Mutation trials on a nanobody against arginase

The target was arginase from Nitrospirota, possibly a single domain of it.

Target sequence: MAIIFSIGVSADRTDRRQILPFESELRGYFRGLSSLKGILPTGLTDLDPYGDTRFEGERLLQLEQQVEGLLSILEPLYRQERLSAELEPPRVVGLERDPAGAPCGRAGALHFLTSLKDLSRQAREKNLPLLALGD

Starting nanobody, numbered sequentially along the chain: QVKLEESGGGLVQAGGSLRLSCAASGSTSSILLMGWFRQAPGKEREFVADIFWRRGSTYYADSVKGRFTIYRDNYKNTVYLQMNSLKPEDTAVYYCNAVSSSDGVRYWGQGTQVTVSS

Folding the sequences together gives this model.
Amino acid sequence: MAIIFSIGVSADRTDRRQILPFESELRGYFRGLSSLKGILPTGLTDLDPYGDTRFEGERLLQLEQQVEGLLSILEPLYRQERLSAELEPPRVVGLERDPAGAPCGRAGALHFLTSLKDLSRQAREKNLPLLALGD
Amino acid sequence: QVKLEESGGGLVQAGGSLRLSCAASGSTSSILLMGWFRQAPGKEREFVADIFWRRGSTYYADSVKGRFTIYRDNYKNTVYLQMNSLKPEDTAVYYCNAVSSSDGVRYWGQGTQVTVSS
Repeated sequence: MAIIFSIGVSADRTDRRQILPFESELRGYFRGLSSLKGILPTGLTDLDPYGDTRFEGERLLQLEQQVEGLLSILEPLYRQERLSAELEPPRVVGLERDPAGAPCGRAGALHFLTSLKDLSRQAREKNLPLLALGD
Repeated sequence: QVKLEESGGGLVQAGGSLRLSCAASGSTSSILLMGWFRQAPGKEREFVADIFWRRGSTYYADSVKGRFTIYRDNYKNTVYLQMNSLKPEDTAVYYCNAVSSSDGVRYWGQGTQVTVSS
């Protein structure tokens, strides 16, 4: 079960060349992190994995701010050598390092957040919605 | 990792039909979507169609809507592209692709040539 972020005016009209998967394990990790750190990234934790969510206007700005907030907390946290098990992000299933070099674990979580920040910025600059599509 | 093998290309007269197939193997349990891009000589690779693996939702480039149909067989891990009312401008190498949720990577087939003669 995964969610796909993509820029476009509707679920049928997104740019399929540029998609960003969001794994359920990583979504669960962010939800657990909310409980432990008091961070409320509702744009990520409240997504419907069986439906579509539209980010534009104020909602898109809020998502960008939540992603930036997560990065500002997690980047220094992940520089620590030791973390409790609850603070360690999940590995991407089936790959320690893929042929294209996709990150996993701590690097994977930061890569996802950085990618989503960039995709959100692109949507805002193009004046187009960012959609989260459940599958 | 996912490996993709295309088949079904060939030479056809304008107005004709072809069906392309793409079989996925390897780590297929994580496939989010599969689809087709194409590239004509001297042009950039362009999107043709894709299908979300679990929902079955389909998306088409405007240039092929109404003429091409994408569908899947989950048991065979195979996607099909039915191409009807073919035109010379559909001549291209057609590339199957799949996006994997487990690594976020888009995998590509080696391509199959479709040539539409006048």

All structures here were predicted, and every binding outcome was computed from them rather than measured.

Trial 1 put alanine in place of the binder's Arg106, a CDR3 residue that hydrogen-bonded to the backbone of target Arg16. Computed binding went down, and the starting design remained the incumbent. The variant could not be placed reliably on the target, which suggested that the hydrogen bond helped anchor the loop.

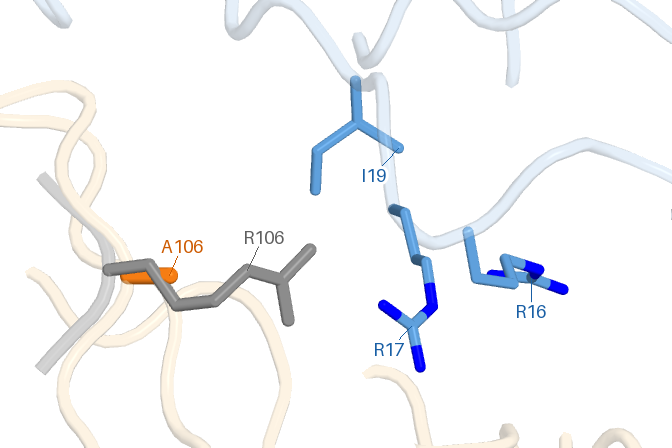
Alanine in place of Arg106, with the old side chain gray, the new one orange, and target Arg16, Arg17 and Ile19 blue. Here and below, any dashes link polar atoms that lie close in one sampled model; a bond that most other predictions lack is treated as absent in the text.

Trial 2 put alanine in place of Tyr59 in CDR2, where the ring lay against target Asp12 and Arg16. The variant outperformed the incumbent in silico and replaced it. Ala59 still met Asp12 but no longer reached Arg16. The ring may have crowded that arginine, which also formed a salt bridge with binder Asp50.

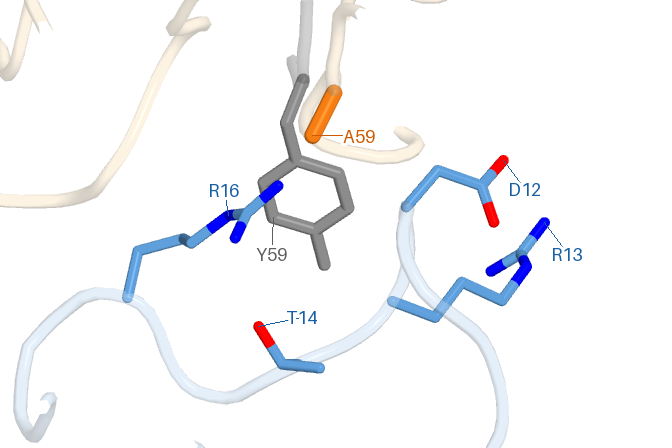
Alanine in place of Tyr59, beside target Asp12, Arg13 and Arg16.

Trial 3 combined lysine in place of Arg55 in CDR2 with arginine in place of Ser102 and asparagine in place of Asp103 in CDR3. Arg55 had a salt bridge to target Asp52 and hydrogen bonds to the target's C-terminal Gly134 and Asp135. Ser102 grazed target Glu23 and Val93, and Asp103 grazed Val93 and Gly94. The set was predicted to improve binding and was carried forward. Lys55 kept the polar contacts and packed against Gly134 and Asp135, Arg102 rested on target Leu95, and Asn103 brushed target Ala102 and Gly108. Binder Leu33 also gained contact with target Ile4. A more positive CDR3 may have suited the area around Glu23, but no single mutation could be credited.

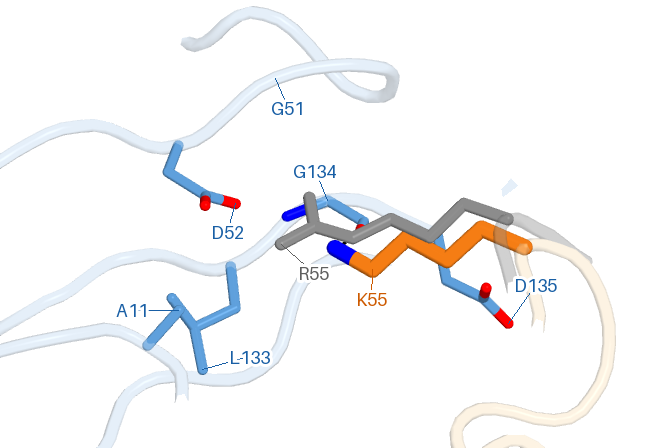
Lysine in place of Arg55, with target Asp52, Gly134 and Asp135.

Trial 4 introduced tyrosine in place of Lys55, alanine in place of Thr58 and glycine in place of Arg106. Lys55 had held target Asp52, Gly134 and Asp135, Thr58 in CDR2 had skimmed Asp12, and Arg106 had bonded to the Arg16 backbone. Computed binding fell sharply. No dependable pose emerged, plausibly because two polar anchors were removed together.

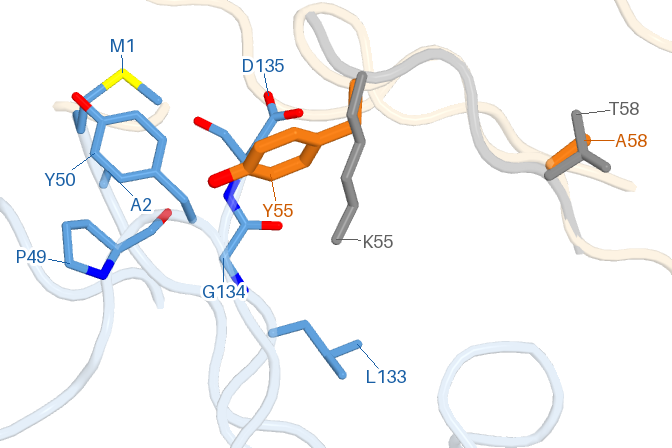
Tyrosine in place of Lys55 and alanine in place of Thr58, overlaid on the earlier pose near target Met1, Tyr50, Gly134 and Asp135.

In trial 5, glutamate went in place of Arg106, the partner of the target's Arg16 backbone. This was predicted to impair binding severely, and the binder's placement became uncertain. Glutamate cannot donate arginine's hydrogen bond, so the backbone contact probably mattered more than offering a negative charge to the target's nearby arginines.

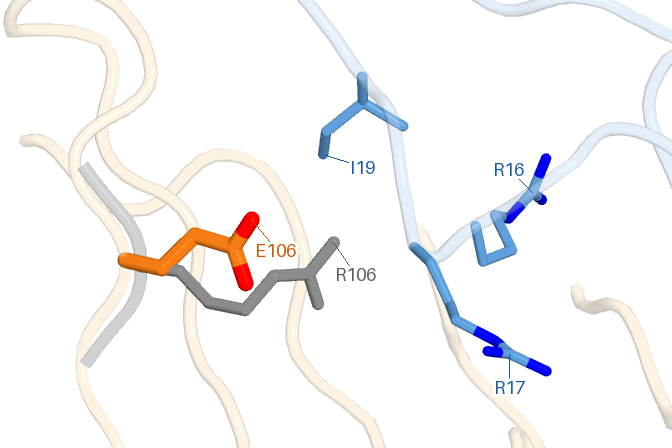
Glutamate in place of Arg106, overlaid on the earlier pose beside target Arg16, Arg17 and Ile19.

Trial 6 put arginine in place of Lys55, glycine in place of Ser100 and glutamine in place of Arg106. Lys55 had engaged the target's Asp52 and C-terminus, Ser100 in CDR3 had lightly touched Pro21, and Arg106 had bonded to Arg16. The variant underperformed in silico by a wide margin. Arg55 kept the polar contacts, Gly100 stayed near Pro21, and binder Arg102 gained target Glu23. Gln106, however, only brushed target Ile19. Its missing backbone bond was a likely cause, in keeping with the single mutations there.

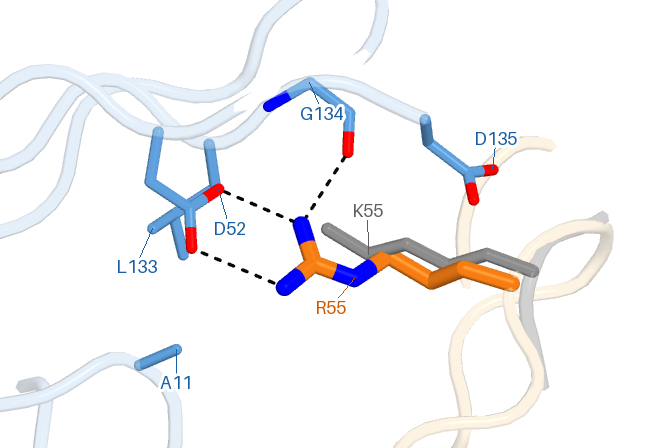
Arginine in place of Lys55, with target Ala11, Asp52, Gly134 and Asp135.

Trial 7 tested histidine in place of Phe52 and leucine in place of Arg54 in CDR2, with proline in place of Val99 in CDR3. Phe52 had packed against target Ile4, Leu133 and Asp135, Arg54 had bonded through its backbone to Asp135, and Val99 had rested on Ile19. Computed binding dropped steeply, with no trustworthy pose. Lost hydrophobic packing or a loop strained by proline could have been responsible, but the effects were inseparable.

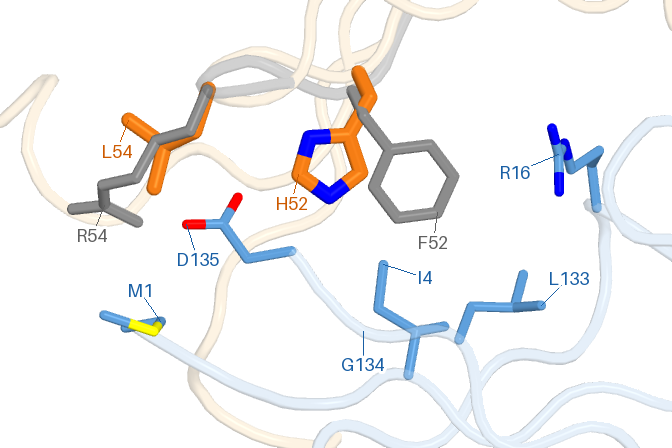
Histidine in place of Phe52 and leucine in place of Arg54, near target Met1, Ile4, Leu133 and Asp135.

Trial 8 put serine in place of Asn103, which had only glancing contact with target Ala102 and Gly108. Predicted binding was essentially unchanged, and the incumbent stayed. Ser103 made no lasting contact, so the position seemed to contribute little in this design.

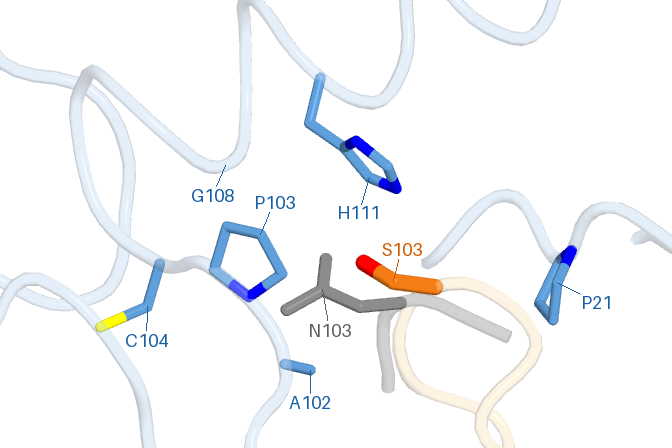
Serine in place of Asn103, near target Pro21, Ala102 and Gly108.

Trial 9 paired tyrosine in place of Lys55 with arginine in place of Ser100. The lysine had bridged to target Asp52 and held the C-terminus, while the serine had skimmed target Pro21. The pair underperformed badly in silico and gave no reliable pose. A lost salt bridge or added bulk at either site might have explained it.

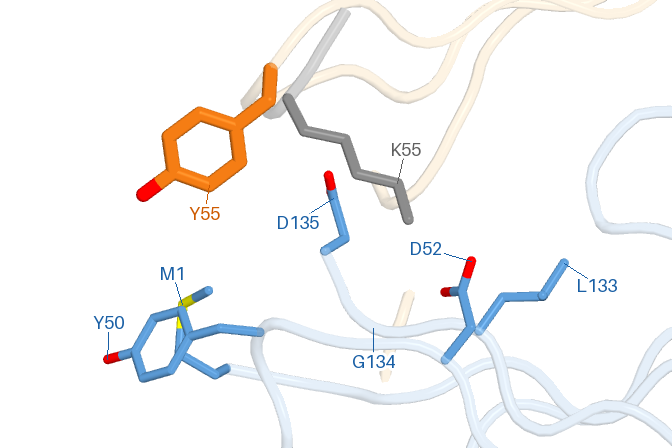
Tyrosine in place of Lys55, overlaid on the earlier pose with target Tyr50, Asp52 and Asp135.

Trial 10 put arginine in place of Lys55, tyrosine in place of Ala59 and asparagine in place of Ser100. On the target, Lys55 had contacted Asp52, Gly134 and Asp135, Ala59 had met Asp12, and Ser100 had grazed Pro21. Computed binding went far down. Arg55 lacked the salt bridge here, and Asn100 remained marginal. Tyr59 again lay on target Arg16, while packing was lost between binder Asp50, Leu32 and Leu33 and target Arg16, Ala2 and Ile4, respectively. This fitted the idea of crowding by the ring.

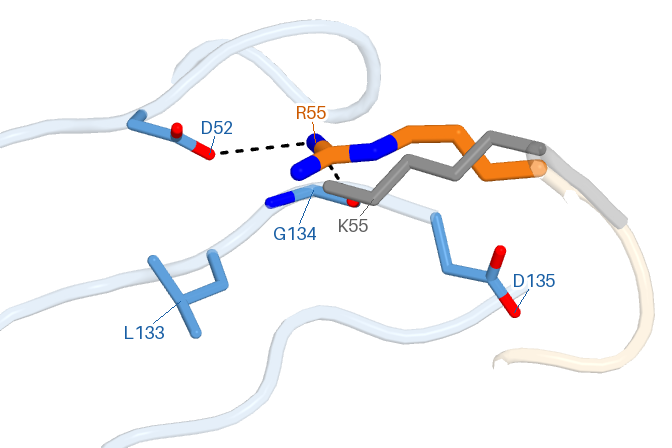
Arginine in place of Lys55, beside target Asp52, Leu133, Gly134 and Asp135.

Trial 11 used serine in place of Lys55, the partner of the target's Asp52 and C-terminus, and tyrosine in place of Ala59, which touched target Asp12. Together they were predicted to impair binding greatly. Ser55 hydrogen-bonded to target Asp135 but gave up Asp52 and Gly134. Tyr59 returned to target Arg16 and the packing losses of trial 10 recurred, although binder Leu33 gained target Ile19. The repetition pointed toward the tyrosine, though both variants also lacked the Asp52 bridge.

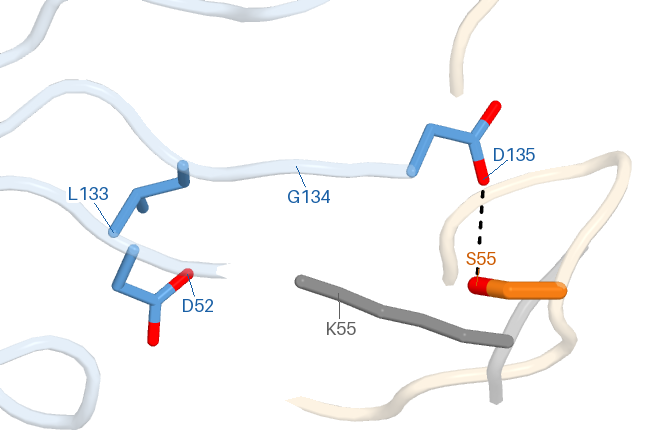
Serine in place of Lys55, with target Asp52, Gly134 and Asp135.

Trial 12 put phenylalanine in place of Ser29 in CDR1 and tyrosine in place of Val105 in CDR3. Ser29 had no persistent contact, and Val105 scarcely reached target Ala100 and Ala102. Computed binding went up, and the variant became the incumbent. Tyr105 packed against target Pro21, Asp98 and Ala102, whereas Phe29 found no regular partner. Binder Ser101 gained a backbone-to-backbone hydrogen bond with target Ala2 and Asn103 met target Glu23, while binder Leu32 and Leu33 lost their packing on Ile4. The tyrosine probably filled space that valine could not, though it was never tested alone.

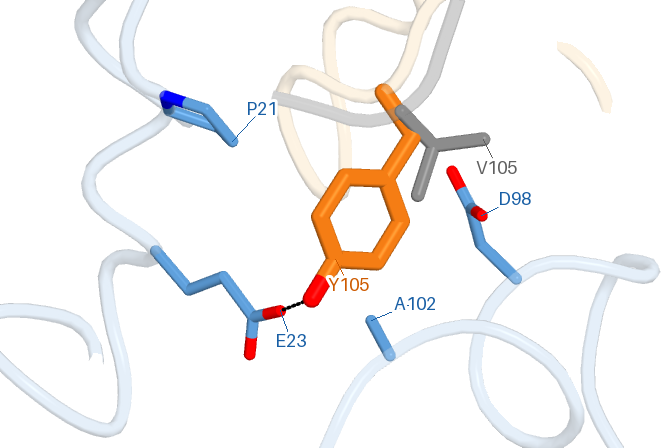
Tyrosine in place of Val105, with the old binder overlaid on the new pose near target Pro21, Glu23, Asp98 and Ala102.

Trial 13 brought asparagine in place of Phe29, which had no stable contact, and methionine in place of Ser101, which lay on target Met1 and bonded to Ala2. The variant greatly underperformed the incumbent in silico. Asn29 stayed unengaged, and Met101 made only faint contacts, without the backbone bond. Despite some new contacts elsewhere, binder Phe52 and Arg54 lost interactions with target Asp135, as did Phe37 with target Arg16. Methionine may have been too large for a close backbone approach.

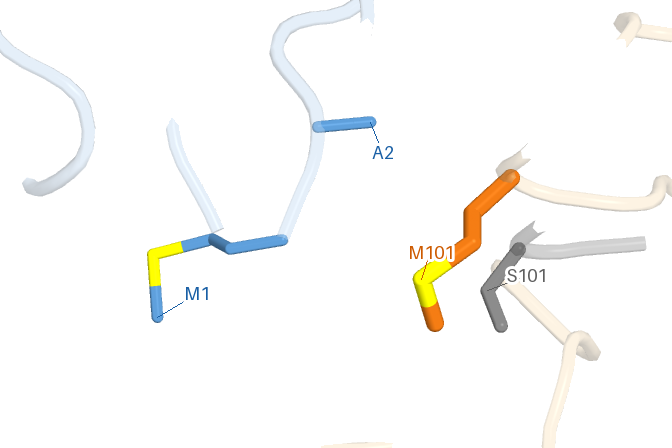
Methionine in place of Ser101, with the old binder overlaid on the new pose beside target Met1 and Ala2.

Trial 14 put tyrosine in place of Phe29, phenylalanine in place of Leu33 and threonine in place of Ser101. Phe29 had been unengaged, Leu33 in CDR1 had grazed target Ile4 and Arg16, and Ser101 had held Met1 and Ala2. Computed binding fell a long way. The pose shifted, neither new ring found a consistent contact, and Thr101 only brushed Ala2. Even threonine's extra methyl may have hindered the backbone bond, although Phe33 could also have moved the binder.

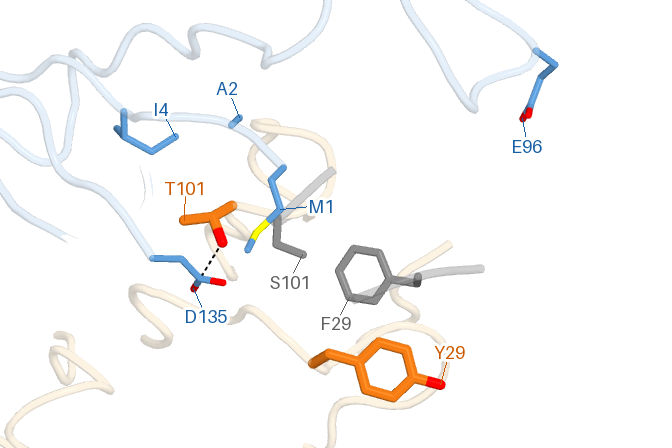
Threonine in place of Ser101 and tyrosine in place of Phe29, with target Met1, Ala2, Ile4 and Glu96.

Trial 15 combined lysine in place of Arg54, which contacted target Asp135, with glutamine in place of Asn103, which lay against target Glu23. The pair was predicted to impair binding and was not kept. Lys54 retained Asp135 and added target Met1, while Gln103 left Glu23 and merely skimmed Gly94. In the shifted pose, binder Arg102 formed a salt bridge with Glu23, and Leu32 and Leu33 regained target Ile4. These gains apparently did not offset losing the Ser101 bond to target Ala2 and the Arg106 packing on target Ile19.

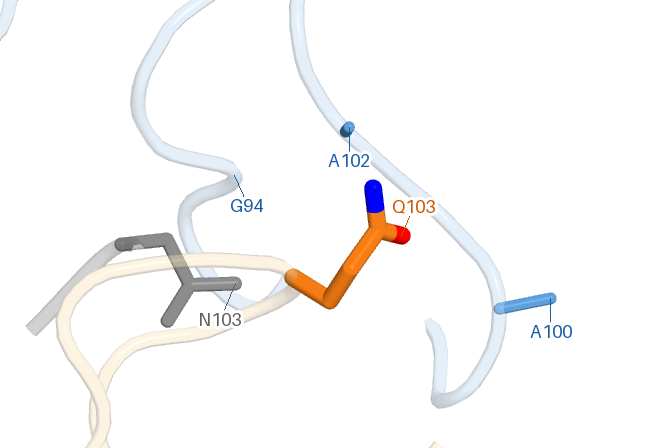
Glutamine in place of Asn103, with the old binder overlaid on the new pose near target Gly94, Ala100 and Ala102.

The best design overall came from trial 12 and carried Phe29, Lys55, Ala59, Arg102, Asn103 and Tyr105. It far outperformed the starting nanobody in silico, with a confidently predicted interface.

Final sequence: QVKLEESGGGLVQAGGSLRLSCAASGSTFSILLMGWFRQAPGKEREFVADIFWRKGSTAYADSVKGRFTIYRDNYKNTVYLQMNSLKPEDTAVYYCNAVSSRNGYRYWGQGTQVTVSS

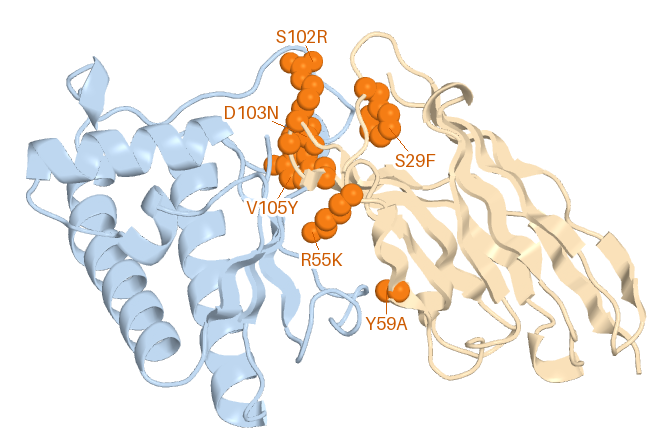
The final complex, with the target pale blue, the binder pale orange and side chains that differ from the start as orange spheres.

The predictions favored a binder that held the target's arginine-rich loop and both ends of its chain. At the loop, binder Asp62, Asp50 and Glu44 paired with Arg13, Arg16 and Arg17, respectively, supported by aromatic Phe37 and Phe47. Single mutations gave the clearest preferences: arginine at binder position 106 for the Arg16 backbone, and small alanine over tyrosine at 59. At the target's C-terminus, the favored arrangement was hydrophobic Phe52, backbone hydrogen bonds from binder residues 53 to 55, and a positive Lys55 reaching target Asp52. In CDR3 it was Val99 on target Ile19, a small Ser101 against Ala2, and aromatic Tyr105 across Pro21, Asp98 and Ala102, although these C-terminal and CDR3 preferences rested on combined mutations. The predictions argued against replacing Arg106, restoring bulk at 59, removing the charge at 55 or enlarging Ser101.